# Mutating a minibinder against a Bacillus restriction endonuclease

The target is a restriction endonuclease, or possibly one domain of it, from an unclassified Bacillus.

Target sequence: MKVYKEKQHFYKMDHRSFEYYAAAFLQLTRGLKTHVTKQGRDGGKDIVAYDGKEPIYVEVKHWKGNVGRPAIQKLEGAMSADRVKRGYFITSSGFTKDALEYANKTNITLIDGNELIRHMHL

Starting binder sequence: MTKKEIKKLILRSFNLILAMIAMAKDLSEEAVENNPELKKAVDEVFDELGKDMMEAMVEIYKEVLQ

Backbone model:
């Protein structure tokens, strides 16, 4: 299996740096305006993005393990509570099959580490 | 270079820059490990550095698009 050095760079980042990377990623690849929230002040979302005036909630999970369904449900709960219609969940690794299947029933777009790396390579 | 190629270069560069920032932060935290208030100050300085670098990378991309 080919191991990209950029994947190792993600694992060397701290959680906050990965949040800044994810915010830049969304601005460059999706054309969204992004604001990284202050640590410890905003439950259930790490970034708020905007498509024009429409807010989009973004959760970022920086770790080596796959993200499961409960994390997706937590983001969906925050969206529902604030009447936000769209979300992104971004991880440096992957998602479980259960998380993928659940997210397909929601307005949450999942971005895994492989997709992040694909945008760095020609 | 196309816009797509420039975007990929920016993202690759930022990926590396943030990894290097994290290593520099680790060294700084080791230097002050016996002082919780200095560790907090180091944490805050490196958080601001990460934010500033994010904004710079996005601004470079915007200027190249012009």
């Amino acid at each position: 299996m080919k191991v990209y050095k950029e994947k190792q760079h993600f694992y060397k980042m701290d959680h906050r740096s990965f949040e800044y990377y994810a915010a830049a990623f969304l601005q460059l690849t999706r054309g969204l305006k992004t604001h990284v929230t202050k640590q410890g002040r905003d439950g259930g979302k790490d970034i708020v993005a905007y498509d024009g005036k429409e807010p989009i909630y973004v959760e970022v999970k920086h770790w080596k393990g796959n993200v499961g369904r409960p994390a997706i449900q937590k983001l969906e709960g925050a969206m529902s509570a604030d009447r936000v219609k769209r979300g992104y969940f971004i991880t440096s690794s992957g998602f479980t099959k259960d998380a993928l299947e659940y997210a397909n029933k929601t307005n949450i777009t999942l971005i895994d580490g492989n997709e992040l790396i694909r945008h760095m390579h020609l | 270079m196309t816009k797509k190629e420039i975007k990929k270069l920016i993202l690759r560069s930022f990926n590396l820059i943030l990894a290097m920032i994290a290593m520099a932060k680790d060294l700084s935290e080791e230097a002050v490990e016996n002082n919780p208030e200095l560790k907090k100050a180091v944490d805050e300085v490196f958080d601001e550095l990460g934010k500033d670098m994010m904004e710079a990378m996005v601004e470079i991309y915007k200027e190249v698009l012009q």

Every structure and binding effect described here is a computed prediction, not a laboratory measurement.

## 1. F14L+A19I+A22T

Predicted affinity is higher with these three mutations in the binder's first helix. T22 keeps alanine's contact with target M13 and adds hydrogen bonds to S17 and the backbone of D14. The larger I19 reaches target K12 as well as H9. L14 touches only target Y21, where phenylalanine also met Y20 and A24.

Elsewhere, binder E5 and R12 lose their packing, and K7 loses a hydrogen bond. The new contacts plausibly outweigh these losses, but no single mutation can be credited. This candidate becomes the baseline.

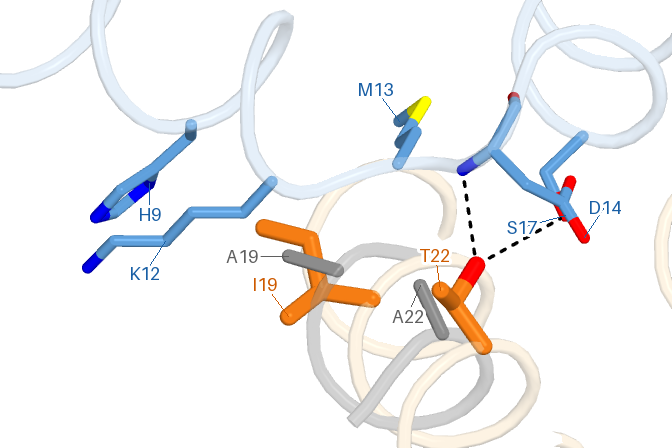
A22T and A19I beside target H9, K12, M13, D14 and S17, with old side chains in gray, new ones in orange and target residues in blue. In every panel, a dashed line is a polar contact in that particular model; the description keeps to bonds found in a majority of the models.

## 2. D47W

Tryptophan makes predicted affinity much lower, and no reliable complex emerges. D47, in the binder's second helix, forms a salt bridge with target R16 and a hydrogen bond with Y20. A bulky, neutral ring cannot reproduce that pairing and may not fit the space. The baseline keeps D47.

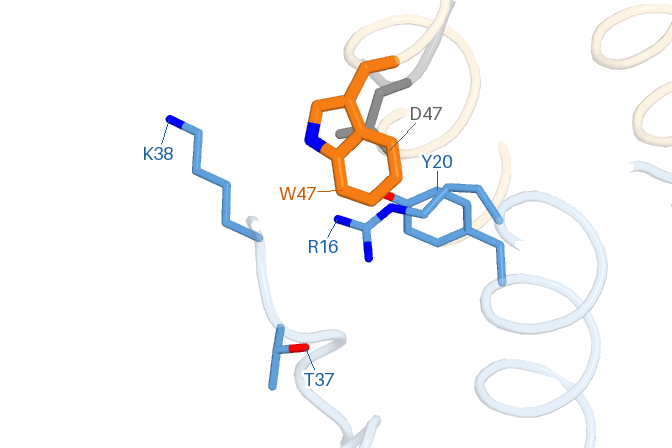
D47W overlaid on the baseline pose, near target R16 and Y20.

## 3. L18E

This candidate has far lower predicted affinity, and its position on the target is uncertain. Binder L18 lies in the first helix against target M13, S17 and Y21. Burying a carboxylate on that largely nonpolar patch would probably cost favorable interactions with water. The mutation is dropped.

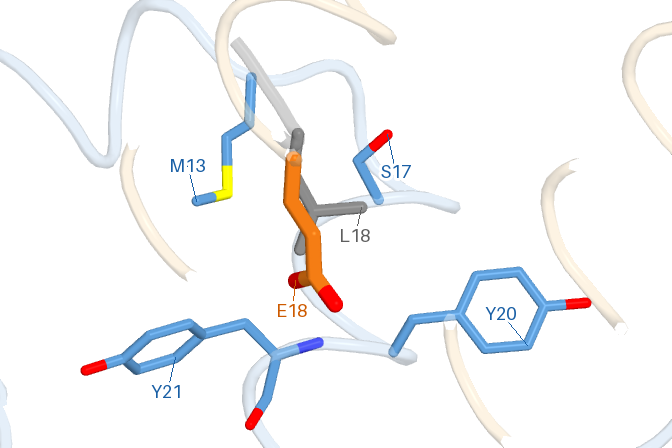
L18E superimposed on the baseline pose, with target M13, S17, Y20 and Y21.

## 4. L18T

With threonine at the same position, predicted affinity is again much lower. T18 still touches target M13 and S17 but no longer reaches Y21, and binder I10 loses target L28. A few contacts appear elsewhere without compensating. Together with the glutamate result, this suggests that the site needs leucine's nonpolar character and reach, so L18 stays.

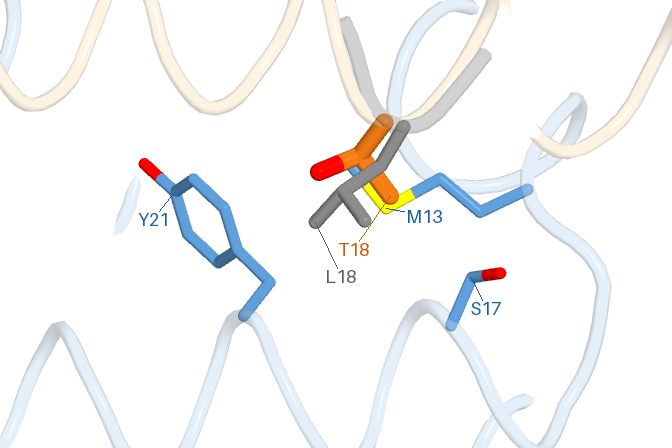
L18T next to target M13, S17 and Y21.

## 5. K7Y+K8I+K62N

The combination leaves predicted affinity far lower, with no dependable binding geometry. In the baseline, binder K7 rests on target L28 and T29, while K62 only grazes Q27. Binder K8 lies along the target's end segment, H119 to L122, and hydrogen-bonds to the H121 backbone.

Isoleucine's side chain cannot make that bond, so K8I is a reasonable suspect, although the three effects cannot be separated. None of the mutations is kept.

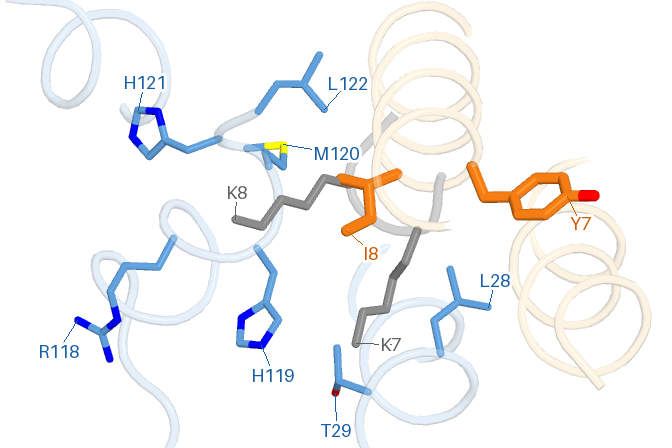
K8I and K7Y placed on the baseline pose, near target L28, T29 and R118 to L122.

## 6. L18R

Arginine gives much lower predicted affinity, and the binder cannot be placed with confidence. It has the length that threonine lacks, but brings a charge to leucine's place against target M13, S17 and Y21. Since either charge fares poorly, the patch seems to prefer a hydrocarbon side chain. The baseline is unchanged.

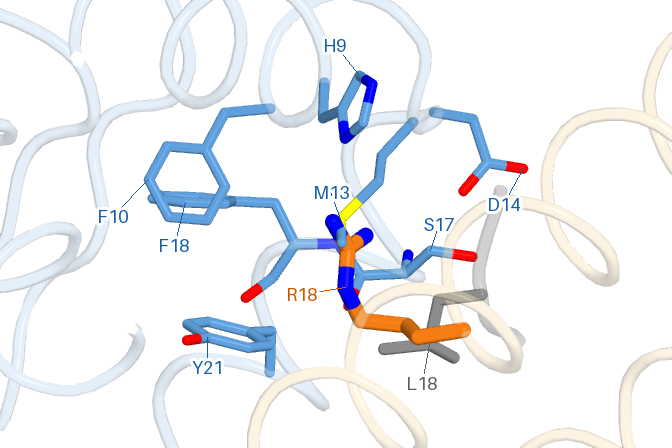
L18R overlaid on the baseline pose, among target residues including M13, S17 and Y21.

## 7. N15S

Predicted affinity is higher for serine at this first-helix position. Like asparagine, it hydrogen-bonds to target H9 and touches Y21, though it gives up M13 and M120. Neighboring binder L16 gains contact with H9.

A smaller side chain may let the helix settle more comfortably while preserving the hydrogen bond. N15S joins the baseline.

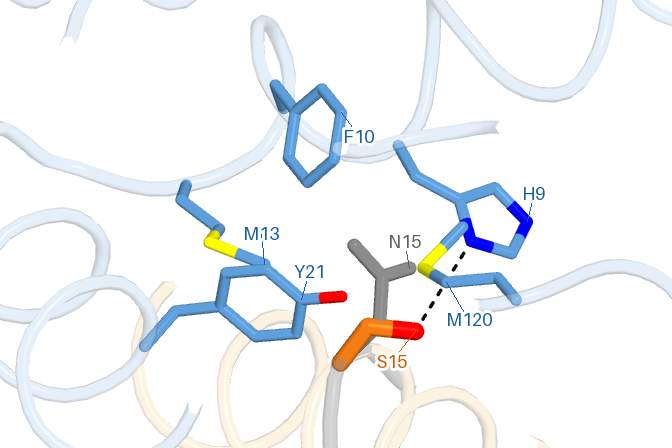
N15S with target H9, F10, M13, Y21 and M120.

## 8. I10V

Shortening this first-helix residue leaves predicted affinity about the same. Both isoleucine and valine touch target L28, so the extra carbon appears to contribute little. With no clear gain, the baseline retains I10.

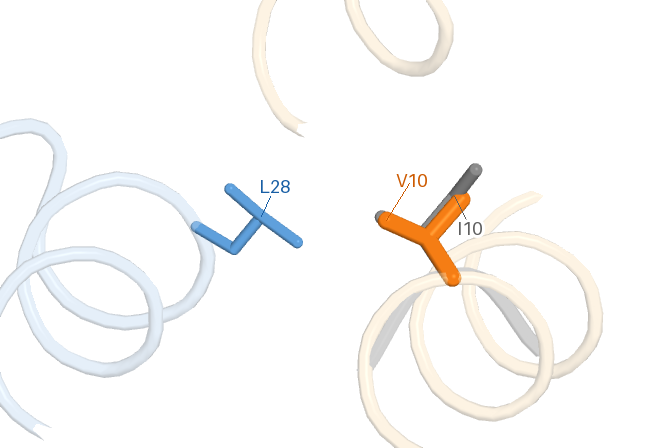
I10V beside target L28.

## 9. Y61F

There is little change in predicted affinity. Either ring at this second-helix position rests against target L28, which suggests that tyrosine's hydroxyl is dispensable. Binder R12 also picks up contact with target M120, to no evident benefit. Y61 remains.

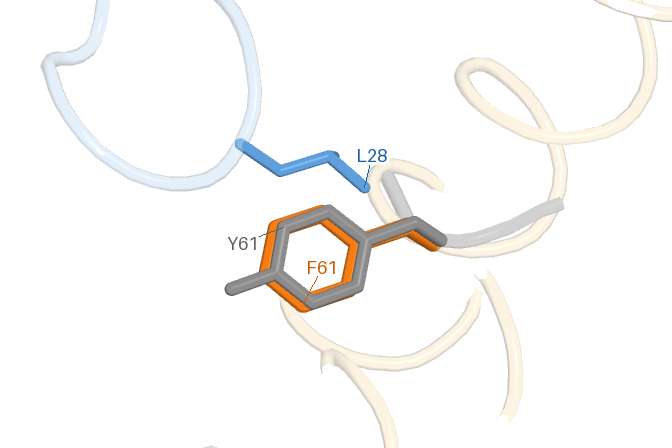
Y61F next to target L28.

## 10. V58F

Phenylalanine results in much lower predicted affinity. From the second helix, binder V58 fits against target A24, Q27 and L28, whereas F58 keeps Q27 and L28 but loses A24. On the other helix, binder L14 parts from target Y21 and L16 from H9, although R12 gains M120.

The ring is probably too large for this spot and shifts the binder, disturbing packing some distance away. The baseline keeps valine.

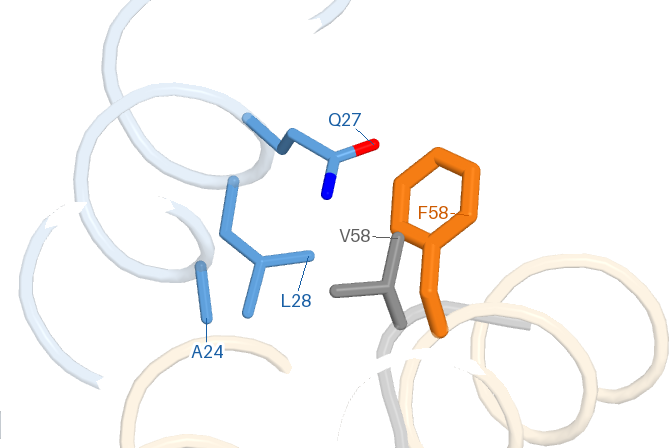
V58F against target A24, Q27 and L28.

## 11. D43R

Reversing this charge leaves predicted affinity essentially unchanged. Neither side chain at this second-helix position makes lasting contact with the target.

Nearby, binder D47 loses its salt bridge to target R16, trades its earlier Y20 contacts for a backbone hydrogen bond, and approaches the like-charged D14. Binder L18 gains target Y20. The contacts do not explain why this rearrangement is neutral, but it cautions against treating the salt bridge as indispensable. The mutation is not carried forward.

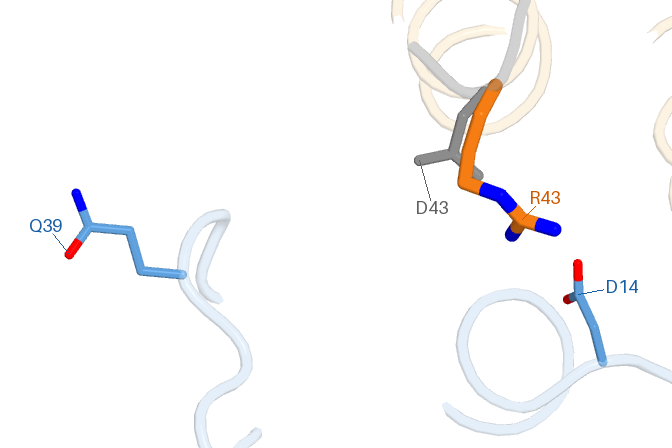
D43R with target D14 and Q39.

## 12. L9N

Predicted affinity stays at about the baseline level. Binder L9, in the first helix, only brushes target L122, and asparagine has no persistent partner. Binder D47 also loses some packing against target R16. Position 9 seems peripheral enough to accept a polar residue, but L9 is retained.

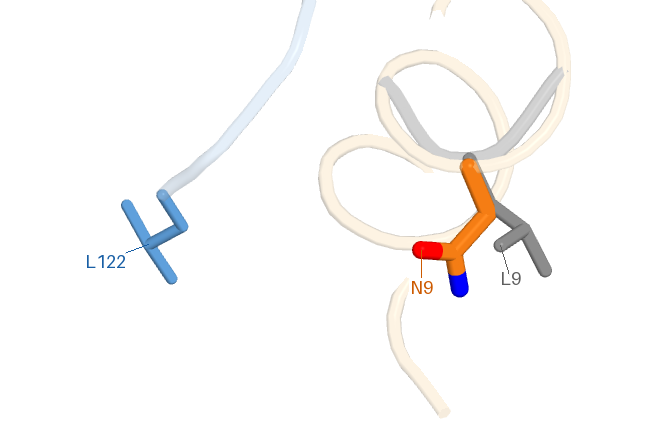
L9N near target L122.

## 13. D43N

Neutralizing the aspartate makes no appreciable difference to predicted affinity. N43, like D43, stays clear of the target. Negative, positive and neutral residues all perform similarly here, as expected for a position outside the interface. The baseline keeps D43.

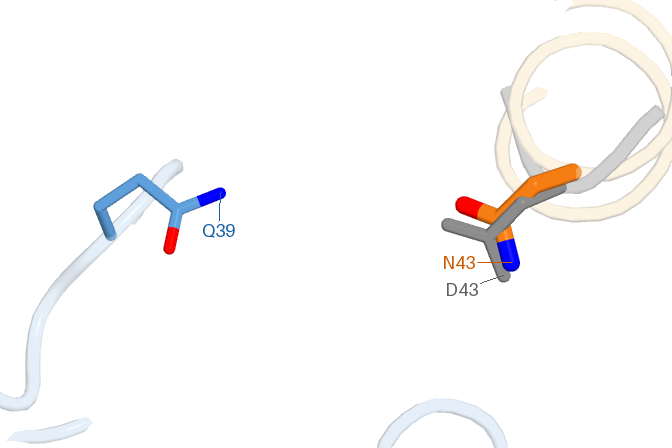
D43N with target Q39.

## 14. G50P

Predicted affinity is far lower with proline in the second helix. Binder G50 has only glancing contact with target Y20, and P50 has similarly little with S17. The losses lie elsewhere: binder D47 separates from target R16, and T22 loses its hydrogen bond to S17.

Proline lacks the backbone NH needed for helical hydrogen bonding, so it probably distorts the helix and displaces several groups at once. G50 stays.

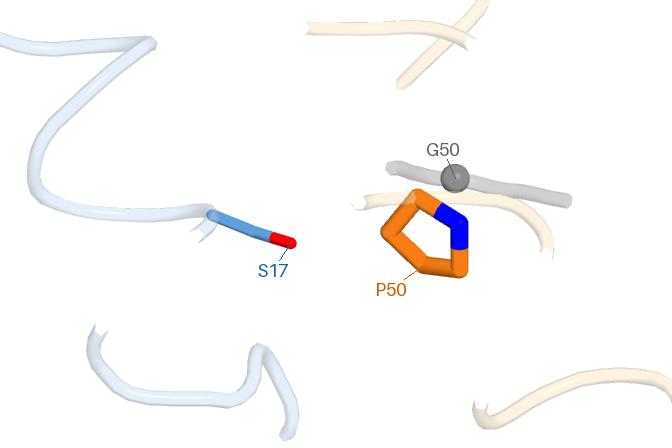
G50P near target S17, with the previous binder overlaid on the new pose.

## 15. K7A

Trimming this first-helix lysine to alanine gives higher predicted affinity. A7 still touches target L28 but loses lysine's hydrogen bond to that residue's backbone. Meanwhile, binder R12 gains a hydrogen bond to the backbone of target M120.

Alanine favors helices and removes a flexible, charged chain beside a hydrophobic residue, either of which could help. A preference for a small residue would also fit the earlier K7Y candidate, though that carried other mutations. K7A enters the baseline.

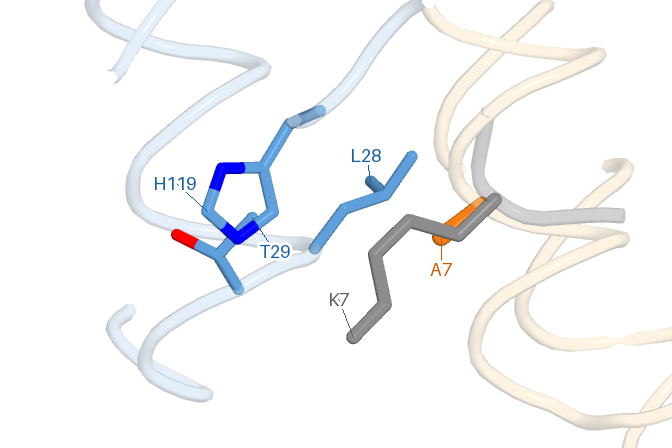
K7A beside target L28, T29 and H119.

## 16. L18Y+K51R+K62R

These mutations together make predicted affinity much lower, and no trustworthy pose is found. In the baseline, binder L18 sits on target M13, S17 and Y21, K51 lies against Y20, and K62 skims Q27.

Both arginine substitutions preserve charge, whereas tyrosine brings a large ring to a position that tolerated none of the earlier replacements. L18Y is therefore the likeliest cause, though it is not tested alone. The baseline stands.

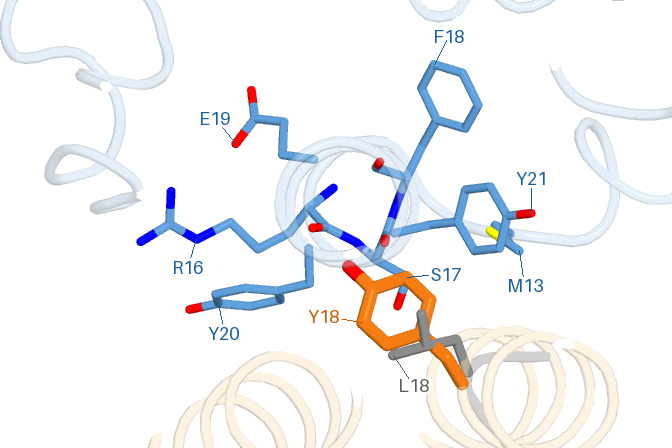
L18Y superimposed on the baseline pose, with target residues including M13, S17, Y20 and Y21.

## The final design and what the target favors

The best design is candidate 15, which carries K7A+F14L+N15S+A19I+A22T. Its predicted affinity is much higher than that of the starting binder, and its interface is modelled with confidence.

Final binder sequence: MTKKEIAKLILRSLSLILIMITMAKDLSEEAVENNPELKKAVDEVFDELGKDMMEAMVEIYKEVLQ

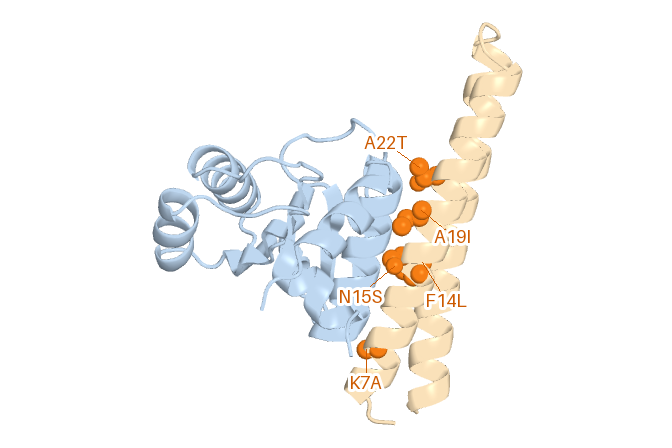
The final complex, with the target in pale blue, the binder in pale orange and side chains that differ from the start as orange spheres.

The predictions favor closely fitting nonpolar side chains along the target surface running from M13 to L28. Binder L18 is the best-supported example, with L11 and L14 also meeting target Y21. Compact V58 suits target A24, Q27 and L28. Beside target L28, alanine is favored over lysine at binder position 7, while position 10 accepts isoleucine or valine and position 61 tyrosine or phenylalanine.

Around this core, small hydroxyl-bearing residues appear to fit well: binder S15 bonds to target H9, and T22 to S17 and the D14 backbone. T22 and the nonpolar I19, which covers target H9 and K12, have support only as part of a combination. Binder K8 and R12 hold the backbone at the target's end, while K25 pairs with target D14 and D47 with R16 and Y20, though their individual contributions remain uncertain.

The predictions disfavor charged or short polar residues at binder position 18, large rings at 47 and 58 and probably 18, and proline at 50. Peripheral positions 9 and 43 tolerate the changes tried but offer no predicted gain.